The target is a phage repressor protein from Halobacteriales, possibly a single domain of it. The binder, an antibody Fv, meets it at a site made of the stretch from the target's first helix through a hydrophobic loop to the next helix, plus a strand and helix later in the chain.

Target sequence: MTNADNMILEFFEENLLALPPSVVSYHLDFSRTHIRNRMRKLESEGLLNKVHEQRGYYEITQKGLDYLAGELKAEDLEFDD

Starting design: VH: EVQLVESGGGLVQPGGSLRLSCAASGFNIEEKFIHWVRQAPGKGLEWVGWIAAAVGITDYADSVKGRFTISADTSKNTAYLQMNSLRAEDTAVYYCARLQRKGGYWGQGTLVTVSS VL: DIQMTQSPSSLSASVGDRVTITCRASQDSSRRSAWYQQKPGKAPKLLIYSASKLASGVPSRFSGSGSGTDFTLTISSLQPEDFATYYCQQWYLNLITFGQGTKVEIK

Computed backbone of the complex, before any changes:
């Protein structure tokens, strides 16, 4: 779990929409490549879900919301540092 | 103070076109998402679509997809709803809103009447 | 497609009554749901977000509950200013969906 990962999840919690990496990268002031890579990682951990495979939109999952609320233990997740 | 003011509503014939404006003040629209929501007379709320103004990304409800286009001019801090191929069922008060999970700001709405 | 079904469509009540309005979503939406109040000629006002959390400035007589697909809005003691139409709303996928509304009228 990187600093960007928490910021991405918090952004999706605040704005409960299906969003592409381009929107997320603009609002969080990270590179598009960095945000895309982290969003794919968060999706692989079940914290984000990809909506419309071809459009590349993501939304936060219930697991992602539970993580932000402190209801999910870090040992149930696999993250890069 | 955050405010949203819709304008451009009026009477239009079926098949016609109309452009609504949503002027924002108290925040920059490129920092937020602007939504359009409509309400037919005596009916409930129906979400129309949204825009991420900074990057021009939009999405729409199926009922309006292909006929309506949301755009923004960030230099004027204004979002737009271009409505084409209007039908009687598009008659409604149209609101623009800045919506987030914990709250939102709504305009007062502008009436669009589609009638012969 | 995501559907929100609200019940009842209208009800009559007296000042001081407990009022309960229900909403069923077609998908699990517990942290994605909200309740709005709308008075005639006015824009909607957020009452409850994330199923049960009270929005800023909303009186404590309003409460929300529910999980999975079933949600309720409760007004514990109806006040004269509470006669309005209430909508449930869901944030889901790439859509925002509203219920059809419940009109609360003076008995």
């Amino acid at each position: 779990m990187t600093n960007a990962d928490n910021m991405i999840l918090e952004f999706f919690e605040e704005n409960l929409l299906a969003l592409p990496p381009s929107v997320v990268s603009y609002h969080l002031d990270f590179s598009r490549t960095h945000i895309r890579n982290r969003m794919r990682k968060l999706e692989s951990e079940g914290l984000l879900n990809k909506v419309h495979e071809q459009r590349g939109y993501y939304e936060i999952t219930q697991k992602g919301l539970d993580y932000l609320a402190g209801e999910l233990k870090a040992e149930d997740l696999e993250f890069d540092d | 103070e955050v405010q949203l003011v819709e304008s451009g509503g009026g009477l239009v014939q079926p098949g016609g076109s109309l452009r609504l404006s949503c002027a924002a003040s108290g925040f920059n629209i490129e920092e937020k998402f602007i939504h359009w929501v409509r309400q037919a007379p005596g009916k409930g709320l129906e979400w129309v679509g949204w825009i991420a103004a900074a990057v021009g990304i939009t999405d729409y409800a199926d009922s309006v997809k292909g006929r309506f286009t949301i755009s923004a001019d960030t230099s004027k801090n204004t979002a737009y709803l271009q409505m084409n191929s209007l039908r009687a069922e598009d008659t409604a008060v149209y609101y623009c809103a800045r919506l987030q999970r914990k709250g939102g700001y709504w305009g007062q709405g502008t009436l669009v009447t589609v009638s012969s | 497609d995501i559907q929100m079904t609200q019940s009842p469509s209208s009800l009559s009540a007296s000042v001081g009554d407990r009022v309960t309005i229900t909403c069923r979503a077609s998908q699990d939406s517990s942290r994605r749901s909200a309740w709005y109040q709308q008075k005639p000629g006015k824009a909607p006002k957020l009452l409850i977000y994330s199923a049960s959390k009270l929005a800023s400035g909303v009186p404590s007589r309003f409460s929300g509950s529910g999980s999975g697909t079933d949600f309720t809005l409760t007004i514990s003691s109806l006040q004269p200013e509470d006669f309005a139409t209430y909508y449930c709303q869901q944030w889901y996928l790439n859509l925002i969906t509203f219920g059809q509304g419940t009109k609360v009228e003076i008995k």

Residues are numbered sequentially along each chain, not by an antibody scheme. All structures and outcomes here are computational predictions judged at the interface, not measurements.

## Step 1: heavy 50

Q: Heavy W50, in CDR-H2, packs against target L17 and L19. What does W50R do?

A: It is predicted to impair binding severely, and no reliable pose emerges. A charged, flexible arginine is probably a poor substitute for a broad ring against these leucines.

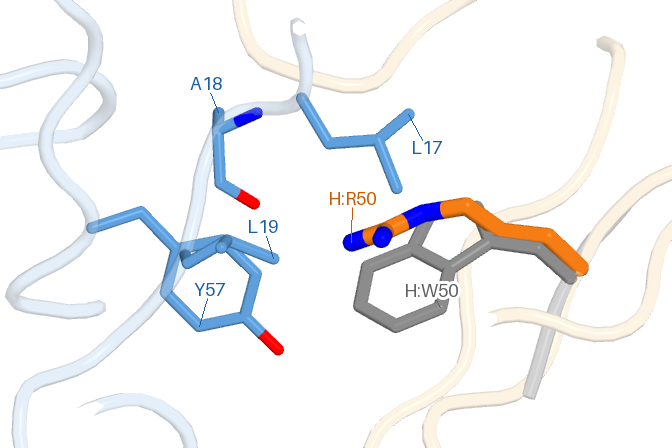
Heavy W50R, overlaid on the earlier pose near target L17, A18, L19 and Y57, with the old side chain gray, the new one orange and target residues blue. These views use one predicted model apiece and draw its polar contacts as dashes; the text goes by what most predictions agree on, which may be fewer bonds.

## Step 2: heavy 33 and light 32

Q: Heavy F33, in CDR-H1, touches target F11, N15, L17, L19, V23 and H27. Light R32, in CDR-L1, forms a salt bridge with target E59 and hydrogen-bonds to the I60 backbone. What about heavy F33N/light R32S?

A: The pair underperforms badly in silico and cannot be placed with confidence. A small polar residue in a largely hydrophobic patch is a plausible cause, but either mutation could contribute.

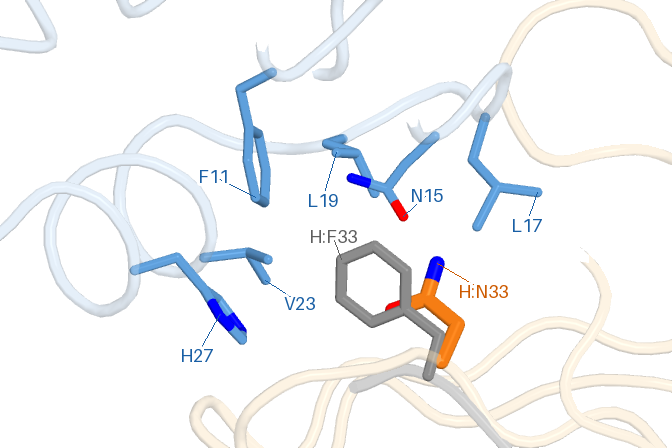
Heavy F33N, overlaid on the earlier pose near target F11, N15, L17, L19, V23 and H27.

## Step 3: heavy 33

Q: How does heavy F33I fare in the patch that phenylalanine covers, from target F11 to H27?

A: It is predicted to impair binding. Isoleucine keeps target N15, L17 and L19 but loses F11, V23 and H27, suggesting that reach and shape matter as well as hydrophobicity.

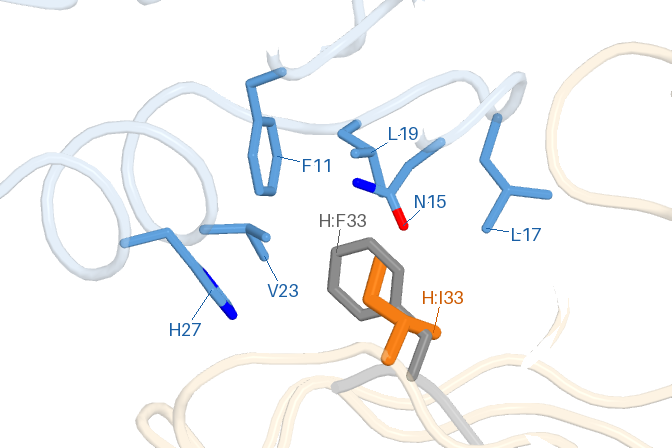
Heavy F33I beside target F11, N15, L17, L19, V23 and H27.

## Step 4: light 93

Q: Light L93, in CDR-L3, packs on target V51, and its backbone hydrogen-bonds with A18 and E59. What follows from L93I?

A: Predicted binding is essentially unchanged. Isoleucine packs on target V51 and E59 without those hydrogen bonds, while heavy E30 gains one to target Y26, perhaps in compensation. The working design keeps leucine.

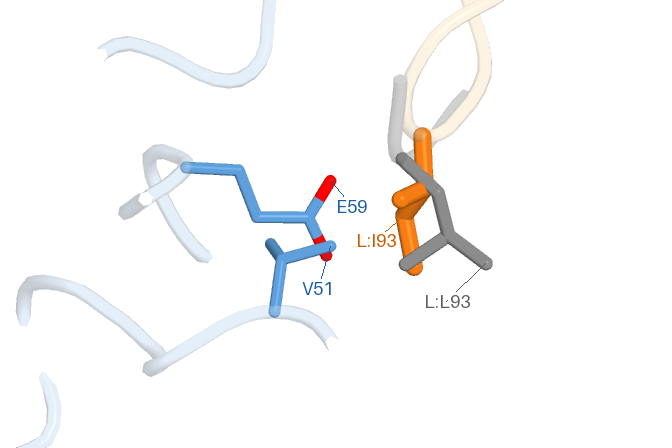
Light L93I beside target V51 and E59.

## Step 5: light 32

Q: Light R32 engages target E59 and the I60 backbone. What happens with R32Y?

A: The variant performs about the same in silico and is not kept. Tyrosine packs on target L16 instead. Elsewhere, heavy K32 gains a salt bridge with target E14, while heavy R101 loses its bridge with E13. The arginine at light 32 appears replaceable.

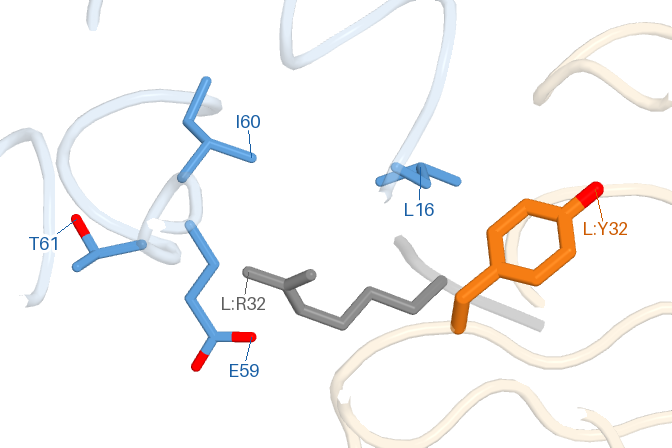
Light R32Y beside target L16, E59, I60 and T61.

## Step 6: heavy 54 and light 91

Q: Heavy A54, in CDR-H2, rests on target Y26, and light W91, in CDR-L3, on target L16 and L17. What comes of heavy A54H/light W91F?

A: Together they underperform in silico. Histidine touches target V23 and Y26, while phenylalanine retains only L16. Extra bulk at heavy 54 or poorer coverage of the leucines could be responsible.

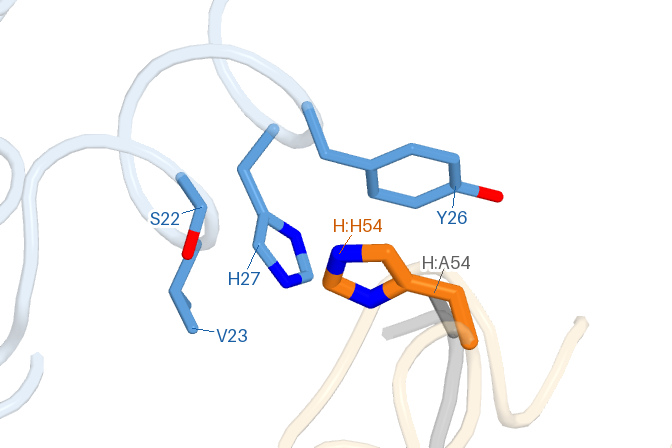
Heavy A54H beside target S22, V23, Y26 and H27.

## Step 7: heavy 54

Q: What if heavy A54G removes the methyl group that meets target Y26?

A: This is predicted to improve binding, and G54 enters the working design. Glycine only grazes Y26. Light N94 gains a hydrogen bond to target Q54, and heavy F33 loses touch with target H27. These contacts do not clearly explain the gain; glycine may let the loop settle more easily.

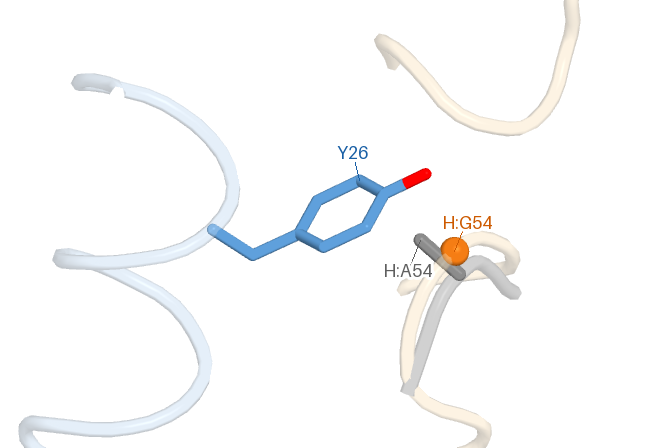
Heavy A54G beside target Y26.

## Step 8: heavy 33 and light 93

Q: Heavy F33 now covers target F11, N15, L17, L19 and V23, while light L93 only brushes the target around A18 and V51. How does heavy F33L/light L93Y compare?

A: It underperforms the working design in silico. Tyrosine packs on target A18, V51 and H52 and hydrogen-bonds with A18 and H52, but the new leucine holds only L19. Lost packing at heavy 33 would fit step 3, though the mutations are not tested separately.

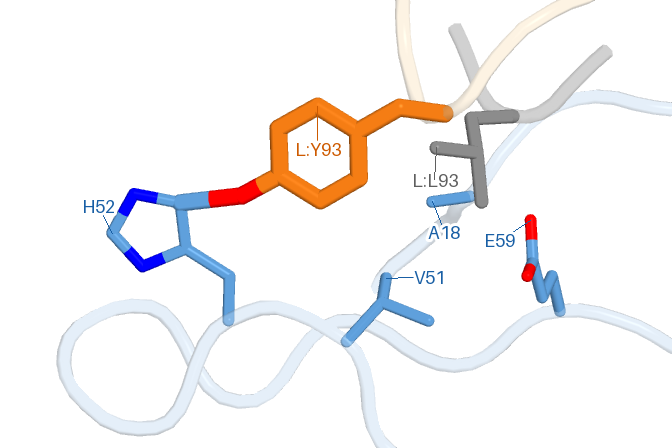
Light L93Y beside target A18, V51, H52 and E59.

## Step 9: heavy 33 and light 91

Q: Heavy F33 and light W91 both touch target N15 and L17, with W91 also on L16. What is the effect of heavy F33Y/light W91F?

A: Predicted binding is greatly impaired, with no dependable pose. The added hydroxyl may suit the hydrophobic patch poorly, or the smaller light-chain ring may leave a gap. The blame cannot be divided.

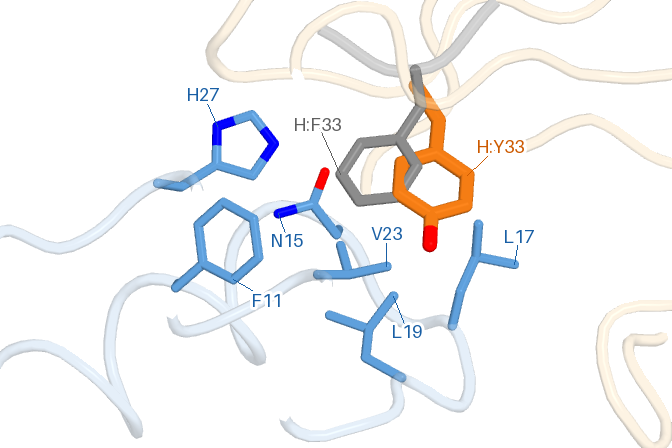
Heavy F33Y beside target F11, N15, L17, L19, V23 and H27.

## Step 10: heavy 52 and 57

Q: Heavy A52 and I57, in CDR-H2, both contact target V23. What does A52Y/I57V bring?

A: The pair outperforms the working design in silico, and both are carried forward. Tyrosine packs on target V23 and Y26 and hydrogen-bonds to H27, while valine touches P20 and V23. Heavy D59 also gains a salt bridge with target R55. Fuller coverage of the helix may help, though neither mutation is isolated here.

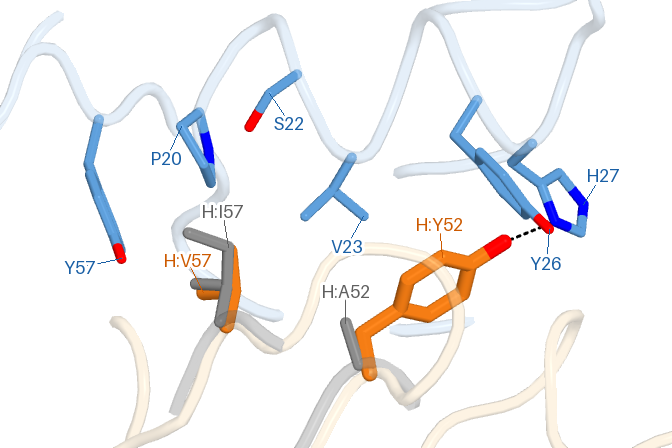
Heavy A52Y/I57V beside target P20, S22, V23, Y26, H27 and Y57.

## Step 11: heavy 54

Q: Heavy G54 makes only glancing contact with target Y26. How does G54K fare?

A: It is predicted to impair binding sharply. Lysine packs on Y26 and hydrogen-bonds to its backbone, but heavy E30's hydrogen bond and heavy Y52's packing with Y26 disappear, as does light R31's salt bridge with target E71. A long side chain here seems to disturb its neighbours.

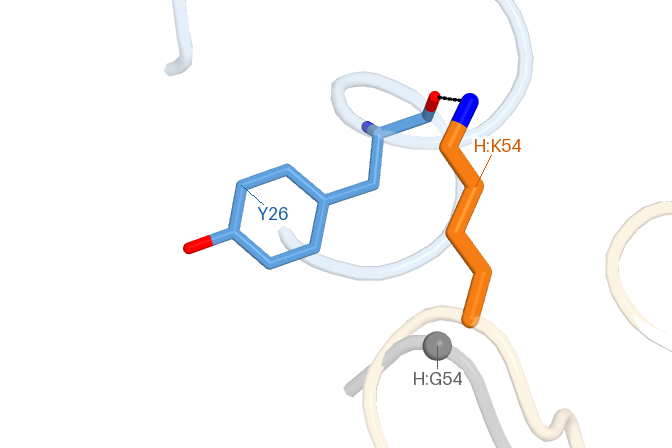
Heavy G54K beside target Y26.

## Step 12: light 93

Q: Light L93 now packs on target V51 and shares a backbone hydrogen bond with A18. What does L93I do in this setting?

A: Again, predicted binding hardly moves, and leucine stays. Isoleucine trades the hydrogen bond for packing on target E59 and keeps V51, apparently an even exchange.

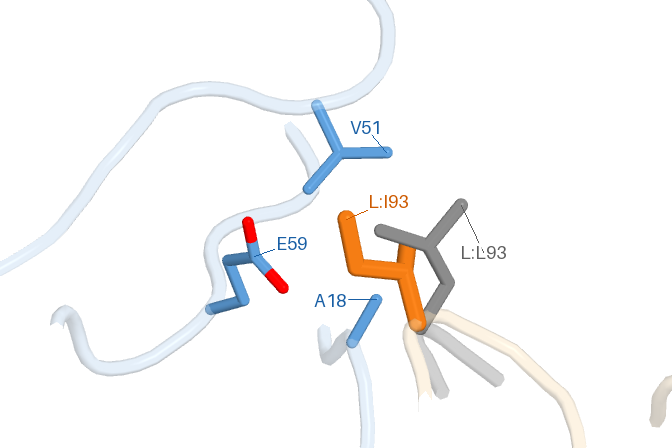
Light L93I beside target A18, V51 and E59.

## Step 13: heavy 52

Q: Heavy Y52 lies against target V23 and Y26 and hydrogen-bonds to H27. What about Y52M?

A: Methionine underperforms in silico. It packs on V23, Y26 and H27 but loses the hydrogen bond, suggesting that tyrosine's hydroxyl or rigid ring adds something a flexible hydrophobic chain cannot.

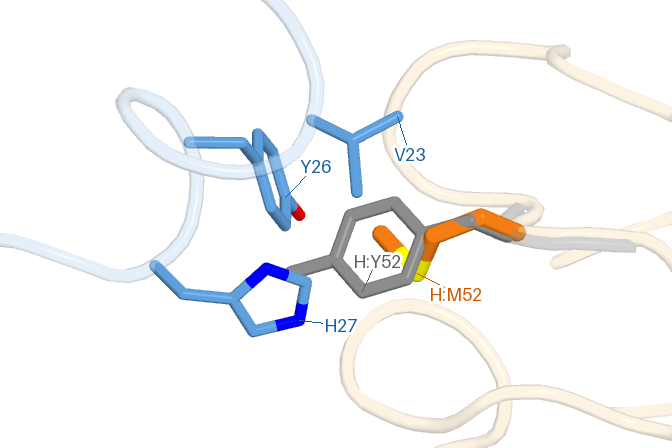
Heavy Y52M beside target V23, Y26 and H27.

## Step 14: heavy 31

Q: Heavy E31, in CDR-H1, scarcely touches target H27. What comes of reversing its charge with E31K?

A: The mutation is predicted to improve binding and joins the working design. Lysine packs on target Y26 and H27, hydrogen-bonds to the H27 backbone and forms a salt bridge with D29. Complementing that acidic residue probably helps, even though heavy F33 and V55 lose contact with target V23.

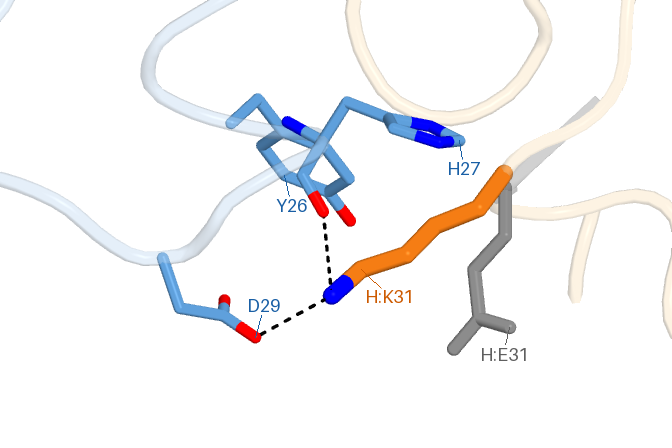
Heavy E31K beside target Y26, H27 and D29.

## Step 15: light 31

Q: Light R31, in CDR-L1, packs on target Q62 and L65 and forms salt bridges with D66 and E71. What does R31S change?

A: In silico, very little, and arginine is retained. Serine only skims target L16, Q62 and L65, while light R32 gains packing on L16. The lost salt bridges may be worth little because water competes for such charges.

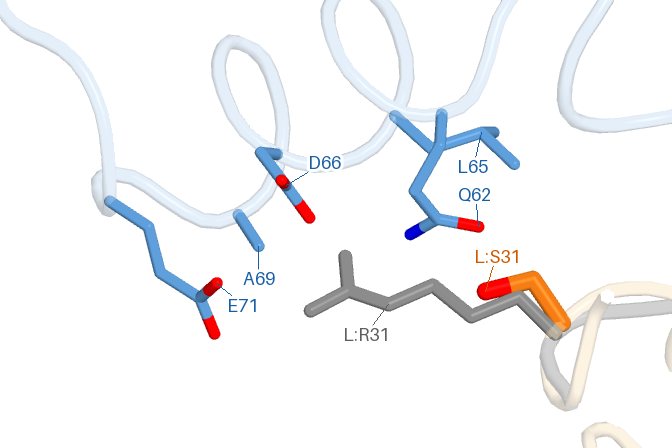
Light R31S beside target Q62, L65, D66, A69 and E71.

## Step 16: light 93

Q: Light L93 still contacts target V51 and the A18 backbone. How does the polar replacement L93N perform?

A: Predicted binding stays about level, so it is not adopted. Asparagine makes only faint contact with target A18 and E59, suggesting that packing on V51 is dispensable.

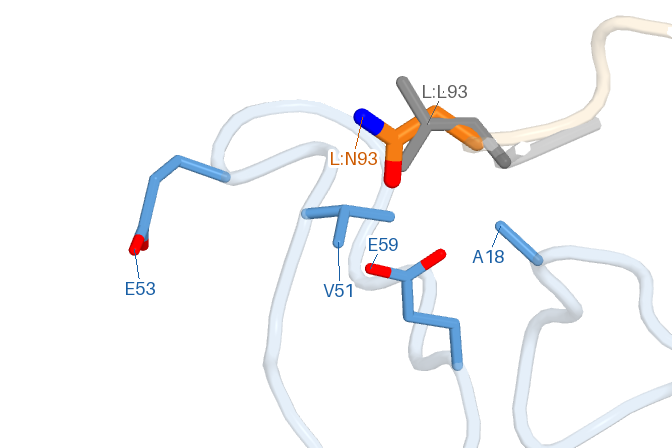
Light L93N beside target A18, V51, E53 and E59.

## The resulting design

The best design overall comes from step 14, carrying heavy E31K/A52Y/A54G/I57V and the original light chain. It far outperforms the start in silico, and its interface is predicted with confidence.

Final design: VH: EVQLVESGGGLVQPGGSLRLSCAASGFNIEKKFIHWVRQAPGKGLEWVGWIYAGVGVTDYADSVKGRFTISADTSKNTAYLQMNSLRAEDTAVYYCARLQRKGGYWGQGTLVTVSS VL: DIQMTQSPSSLSASVGDRVTITCRASQDSSRRSAWYQQKPGKAPKLLIYSASKLASGVPSRFSGSGSGTDFTLTISSLQPEDFATYYCQQWYLNLITFGQGTKVEIK

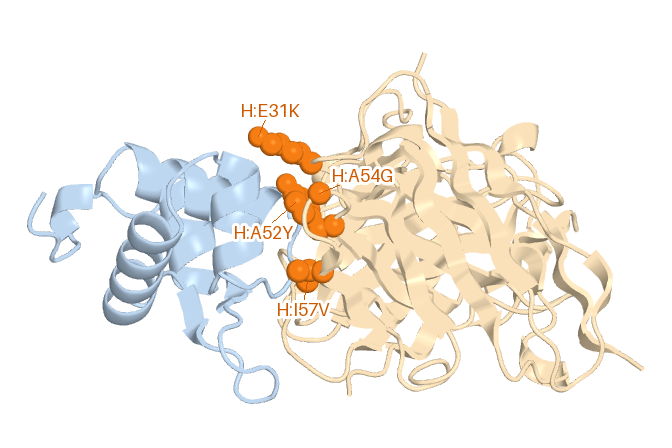
The whole final complex, with the target pale blue, the binder pale orange and side chains that differ from the start as orange spheres.

## What this target wants

The predictions favor large aromatic side chains over the target's hydrophobic L16–L19 loop: phenylalanine at heavy 33 and tryptophan at heavy 50. Tryptophan at light 91 is also worth keeping, although it is only ever changed alongside another residue.

Along target V23, Y26 and H27, they favor tyrosine at heavy 52, adopted together with valine at 57, and glycine at 54. Lysine at heavy 31 complements target D29. Heavy Q100 and R101, in CDR-H3, engage target E13 and E14 but go untested.

Light 31, 32 and 93 tolerate the single mutations tried, despite their contacts. The changes to avoid, by these predictions, are arginine at heavy 50, replacing the phenylalanine at heavy 33, methionine for tyrosine at heavy 52, and bulk at heavy 54.